Side-chain choices for a minibinder against CycY

How do you grip a surface where prolines and aromatic rings lie among charged side chains and exposed peptide backbone? A binder has to cover the nonpolar patches while giving any buried polar group a partner to replace the water it loses. That is the problem at this site on CycY, a thiol:disulfide interchange protein from Bradyrhizobium diazoefficiens.

Target sequence: GDPSRIPSALIGRPAPQTALPPLEGLQADNVQVPGLDPAAFKGKVSLVNVWASWCVPCHDEAPLLTELGKDKRFQLVGINYKDAADNARRFLGRYGNPFGRVGVDANGRASIEWGVYGVPETFVVGREGTIVYKLVGPITPDNLRSVLLPQMEKALK

Starting minibinder, 73 residues: GPRFEPAPLDDEEAIALAKRYVEPLSNPGRPVSPEKDARIRAFYRETKERNPGKSPAELFEILARENLPELLR

Predicted structure:
């Protein structure tokens, strides 16, 4: 079947508690961008984007993520899926790094815990650390406006 | 459409996700009891038998709606 048509049973459940190591050498303002820390979801509305440099539709959505990263109401977190570190850094250099945290999932096991069926996928995590929405496939101008931003704003309230 | 790079699960990965689904909120990451493990595996096998041709990801989603909630107590 088409995995994009499967509703996620993990909506309403806590985000996975597995921490992920940072993408070494990725800096913002001369400081290493930290890895994924599940404790950092508490108190914030977070957008968790699962991506890879080899993933063609991940390139398509990257400029929209760059613009979303300017909106300081939300914490943007990247999960770098089964990628080479040099390639991942080049990807973020090319598009600009929108993420305040990037966790490396080199073997793909943490993404299984998130219920990831492919890349890209984007999760909205509420202030209590609960997954409130899952978007399968790339962010587009249409779904950003019609679905994703409304879900993120709902989670702020 | 092909705007998505698939990452299919195998059966054991879907079972692992089911175990994570039923983890207590107060003690995340702790392994489920052998009794819960056996029940999850039985539910998965039964779900697979009732749904020929479904992928492990689809089977997990069915299992989570139909069986796993009773293990959340």
């Amino acid at each position: 079947g088409d995995p994009s048509r499967i509703p996620s049973a993990l909506i309403g459940r806590p985000a996975p508690q597995t921490a992920l190591p940072p993408l070494e050498g990725l800096q913002a303002d001369n400081v290493q961008v930290p890895g994924l820390d599940p404790a950092a979801f508490k108190g914030k509305v977070s957008l968790v984007n699962v991506w890879a440099s080899w993933c063609v539709p991940c390139h398509d959505e990257a400029p929209l993520l760059t613009e979303l990263g300017k909106d300081k109401r939300f914490q943007l977190v990247g999960i770098n899926y089964k990628d080479a570190a040099d390639n991942a850094r080049r990807f973020l250099g090319r598009y600009g790094n929108p993420f305040g945290r990037v966790g490396v999932d080199a073997n793909g096991r943490a993404s299984i815990e998130w219920g990831v069926y492919g890349v890209p996928e984007t999760f909205v995590v509420g202030r209590e650390g609960t997954i409130v929405y899952k978007l399968v496939g790339p962010i587009t101008p249409d779904n950003l406006r019609s679905v994703l931003l409304p879900q993120m704003e709902k989670a702020l309230k | 459409g092909p705007r998505f790079e698939p990452a299919p699960l195998d059966d054991e990965e879907a079972i692992a996700l089911a175990k994570r689904y039923v983890e207590p909120l107060s003690n995340p990451g702790r392994p489920v009891s052998p009794e819960k493990d056996a029940r999850i595996r039985a539910f998965y096998r039964e779900t697979k038998e009732r749904n020929p041709g479904k992928s492990p990801a689809e089977l997990f989603e069915i299992l989570a709606r139909e069986n796993l909630p009773e293990l959340l107590r």

All structures and outcomes here are model predictions, and none has been checked by experiment. Each mutant is built on and compared with the reference, meaning the best design so far. Substitutions are always in the binder.

1. L17K gives a large loss of predicted affinity. L17, in helix 1, rests against target E113 and G115, whereas the lysine mutant cannot be placed reliably on CycY. Despite the nearby glutamate, the likely problem is the cost of partly burying a charge.

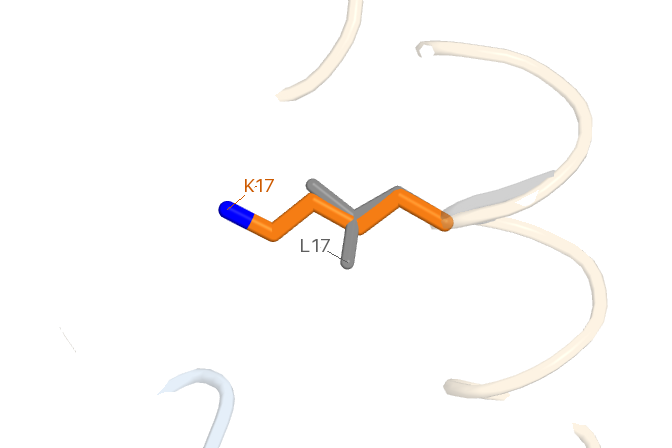
L17K, with the old side chain gray and the new one orange; target residues, blue in close-ups, are too distant to appear here. Here and below, any dashes link polar atoms that lie close in one sampled model; some don't hold up in repeat predictions, and the text doesn't count them.

2. The predicted outcome of F4I with L9V is no real change in binding. Both sit in the N-terminal loop. F4 contacts target P3, Y117, G118, E121 and V136; in a different pose, I4 meets P57, V119, P120 and G137 and forms a backbone hydrogen bond with V119. The shorter V9 loses the leucine's contact with target I112. Gains and losses may cancel, and the reference stays.

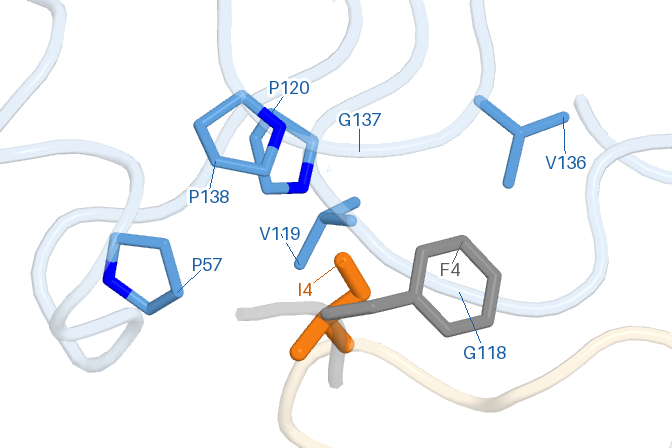
F4I beside target P57, G118 to P120 and V136 to P138.

3. P28Y with A57Y is likely to be highly detrimental to binding. Loop residue P28 originally touches target Q17, and A57 in helix 3 touches target Y117. The mutant has no dependable pose. Either tyrosine could be too bulky, but their effects cannot be separated.

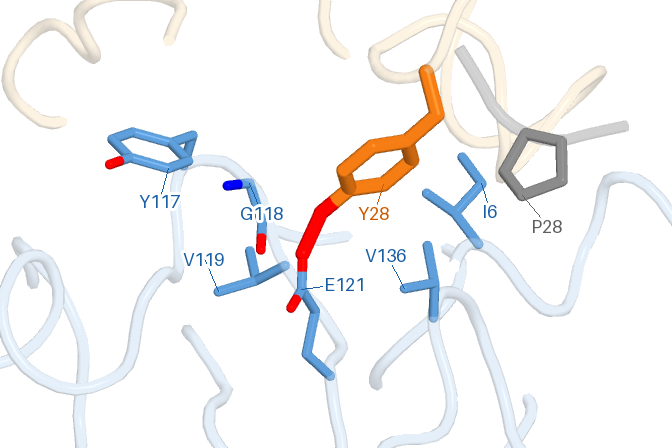
P28Y with target I6, Y117, G118, V119, E121 and V136.

4. If R3N is introduced, the computed verdict is impaired binding. R3, in the N-terminal loop, lies against target P138, and with asparagine the binding mode becomes uncertain. Shorter reach may matter, though the contacts do not establish a cause.

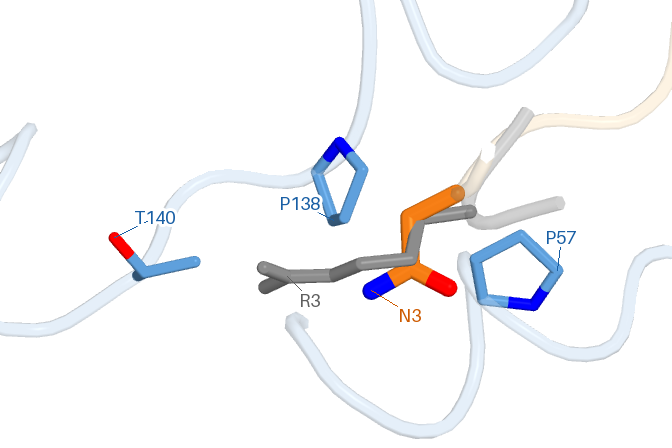
R3N near target P57, P138 and T140.

5. In the L17H mutant, predicted recognition of CycY is poorer. The leucine's packing against target E113 and G115 gives way to an unresolved placement. Since lysine also loses here, the position appears to prefer a nonpolar side chain.

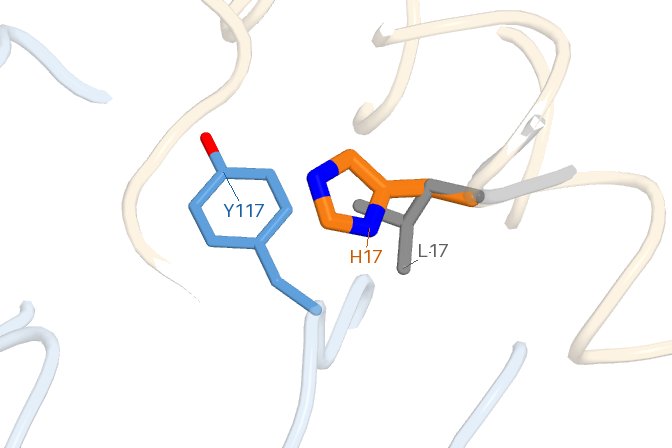
L17H with target Y117.

6. L9V with E61H brings a large drop in predicted affinity. In the reference, L9 covers target I112, while E61 in helix 3 contacts target I6 and Y117 and hydrogen-bonds to the latter. No convincing complex emerges for the mutant. L9V is tolerated in mutant 2, which casts suspicion on E61H, although that mutant has another substitution and another pose.

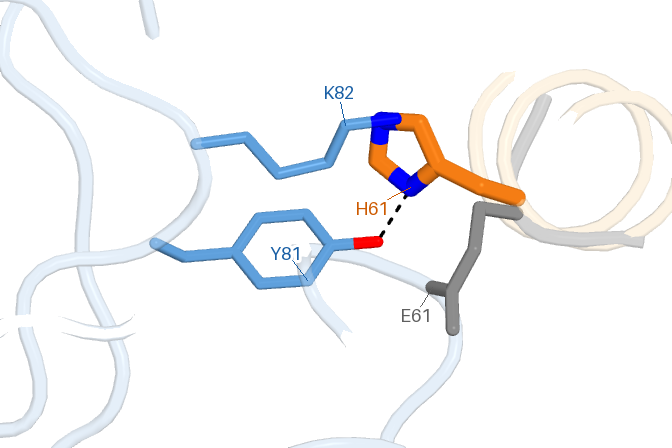
E61H with target Y81 and K82.

7. The expected outcome of R20M with R65W is a loss of binding. R20, in helix 1, touches target L10, P16 and E113 and hydrogen-bonds to the backbone of P14 and E113. R65, in helix 3, has no consistent partner. Methionine cannot donate those hydrogen bonds, but with an uncertain pose and two substitutions, that is only a possible cause.

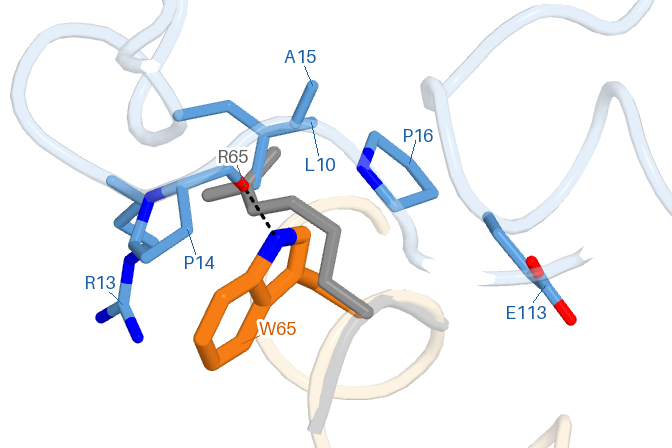
R65W with target L10, R13 to P16 and E113.

8. Relative to the reference, E5K is likely to harm binding severely. Loop residue E5 lies against target W54, C55 and P57 and pairs its backbone with that of V119. The lysine mutant finds no reliable placement. Lysine offers the same backbone groups, so the charge reversal is the plausible culprit.

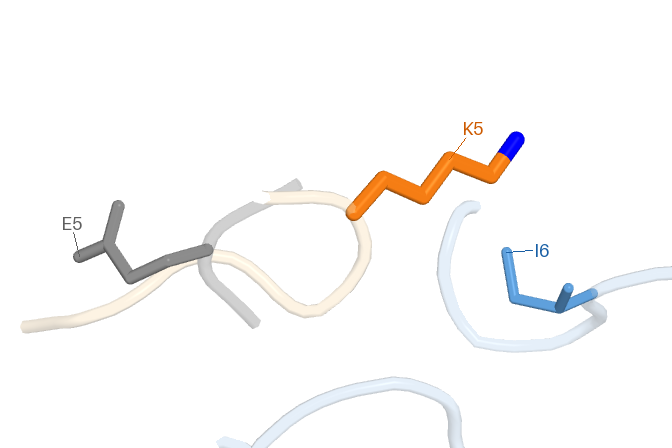
E5K with target I6.

9. With P6L, the modelled verdict is essentially unchanged binding. Loop residue P6 only grazes target Y117 and G118; leucine reaches Y81 and V116 through V119 and makes a backbone hydrogen bond with Y117. The pose shifts, giving binder R3 a salt bridge to target E121 but taking binder F4 off target Y117, G118 and V136. This looks like an even trade, and the starting design remains the reference.

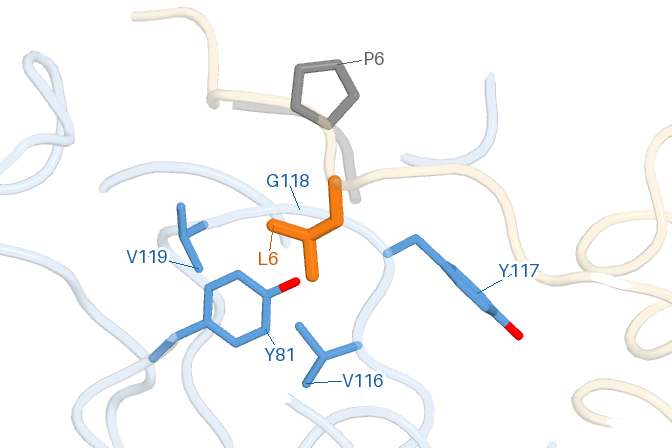
P6L beside target Y81 and V116 to V119.

10. In the F4T mutant, predicted recognition is better. The ring's broad contact, which includes target Y117 and V136, shrinks to G118 and V119, while binder A16 gains contact with target I112. A smaller residue may let the binder settle differently, though the contacts do not clearly explain the gain. This becomes the reference.

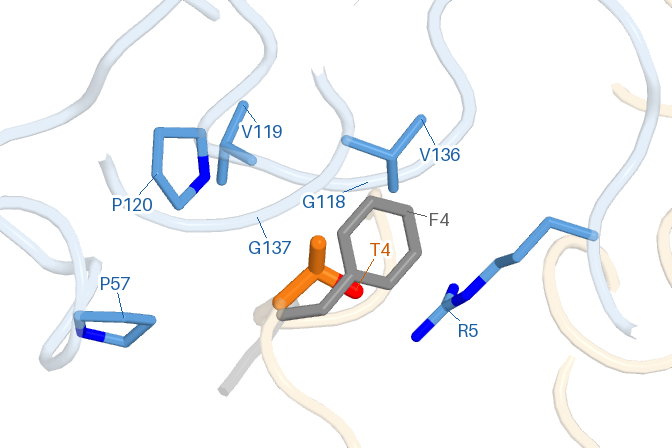
F4T with target R5, P57, G118 to P120, V136 and G137.

11. T4F with P8R yields a large gain in predicted affinity. The restored F4 covers target Y117, G118 and V136. Further along the loop, R8 keeps the proline's contact with target W54 and backbone hydrogen bond to K82, and adds one to Y81. Binder E5 also picks up target W54, and binder L72 meets target P7. This new reference differs from the start only by P8R, so that substitution accounts for its advantage over the start. Replacing proline frees a backbone NH and relaxes the loop's geometry, which may improve hydrogen bonding.

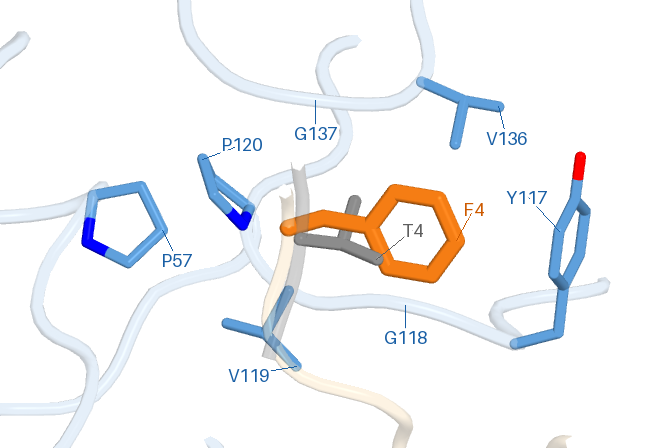
T4F among target P57, Y117 to P120, V136 and G137.

12. The computed outcome of R3N with P24A is a gain in binding. N3 sits against target P138, which R3 only brushes in the reference. In helix 1, A24 exchanges the proline's glancing contact with target R13 for packing on A9, joined there by binder L25. Binder R20 no longer sits close to the like charge of target R13, although binder E23 loses its salt bridge to that residue. R3N alone loses in mutant 4, so removing a helical proline is the tempting explanation, but the backgrounds differ. Both substitutions are carried forward.

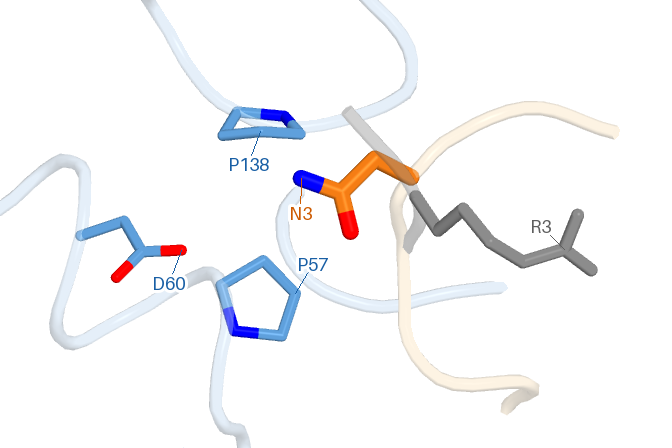
R3N near target P57, D60 and P138.

13. N3F with Y21W is predicted to be detrimental to binding. Position 3 moves from target P138 to G137. Y21, in helix 1, lies on target I6, A9 and G115 and hydrogen-bonds to K134 and the G115 backbone. Tryptophan keeps I6 and A9 but bonds to the target P7 backbone instead. Losing the tyrosine hydroxyl may be costly, though N3F could contribute.

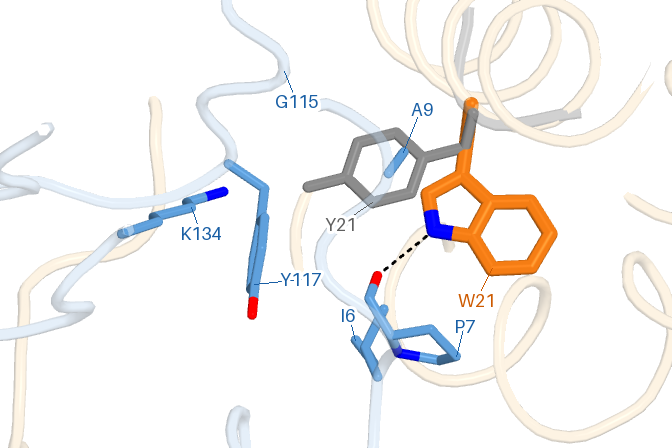
Y21W among target I6, P7, A9, G115, Y117 and K134.

14. If R20L and P28Q are introduced, binding is expected to suffer. L20 still touches target E113 but cannot hydrogen-bond to its backbone, and Q28 only skims target R13, where proline packs. A new salt bridge from binder E13 to target R109 apparently fails to compensate. As in mutant 7, the result suggests a role for R20 without isolating it.

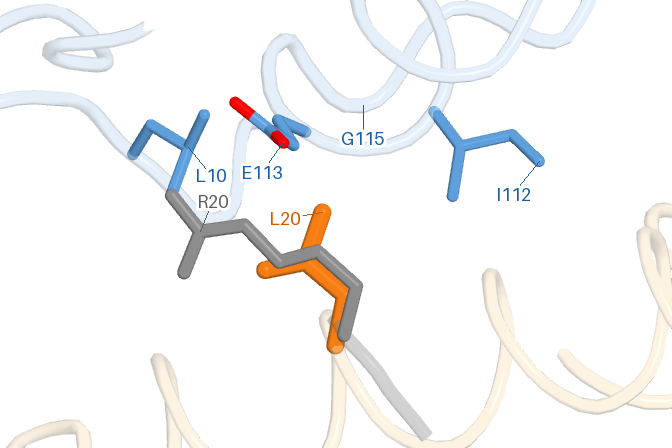
R20L beside target L10, I112, E113 and G115.

15. N3Y with A24L leaves predicted affinity about level. Y3 keeps target P138 and adds P57 and a hydrogen bond to D60. L24 extends from target A9 to L10, and its backbone bonds to R13. Binder E5 loses target W54, as it does in mutants 13 and 14, which may offset the additions. Neither substitution is kept.

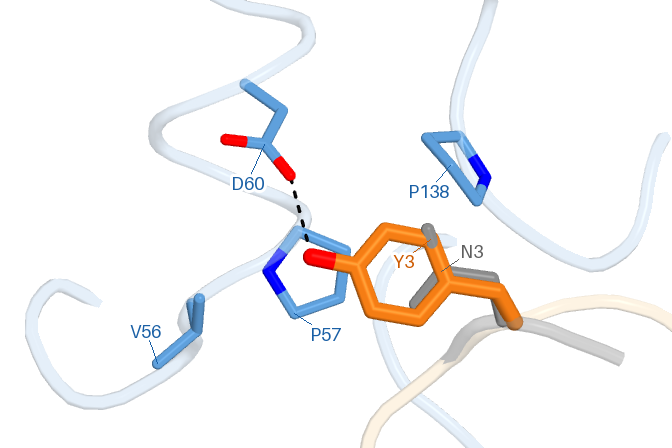
N3Y near target V56, P57, D60 and P138.

16. In the mutant carrying R8Y and L17V, modelled recognition is far poorer. In the reference, R8 engages target W54, Y81 and K82, and L17 nestles against target I112, G115, V116 and Y117. The mutant has no trustworthy pose. Valine is shorter than leucine and less suited to a helix, but the tyrosine could also be responsible.

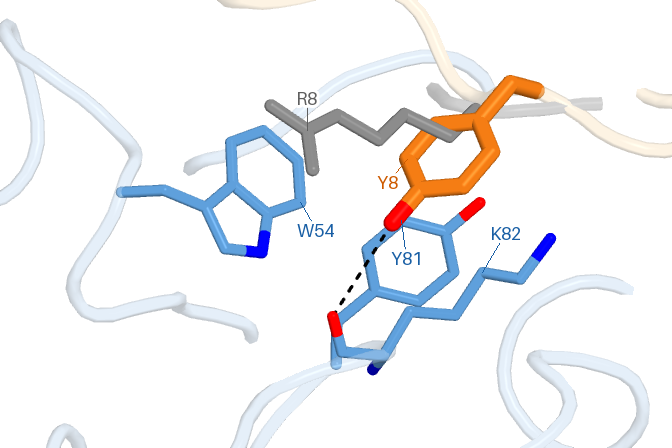
R8Y beside target W54, Y81 and K82.

The best design overall is mutant 12, which carries R3N, P8R and P24A. Its interface is confidently modelled, and its predicted binding is far better than that of the start.

Final sequence: GPNFEPARLDDEEAIALAKRYVEALSNPGRPVSPEKDARIRAFYRETKERNPGKSPAELFEILARENLPELLR

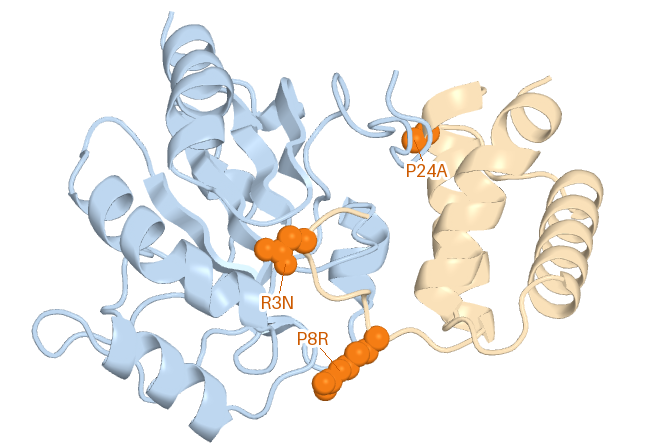
The final complex, with CycY pale blue, the binder pale orange and the side chains that differ from the start as orange spheres.

For this target, the predictions favor an N-terminal loop that binds through its backbone, with binder E5 bonded to target V119, A7 to target Y117, and R8 to target Y81 and K82. They prefer glutamate over lysine at position 5 and arginine over proline at 8. Position 4 is more permissive, accepting phenylalanine or threonine, while results at 3 vary with context.

In the binder's helices, they favor leucine at 17 and disfavor lysine or histidine there. Paired substitutions give more tentative support to hydrogen-bonding arginine at 20 and tyrosine at 21, alanine or leucine at 24, proline at 28, a small residue at 57 and glutamate at 61. Avoid giving up those hydrogen bonds, and do not count on extra bulk, since new contacts in one place can come with losses elsewhere.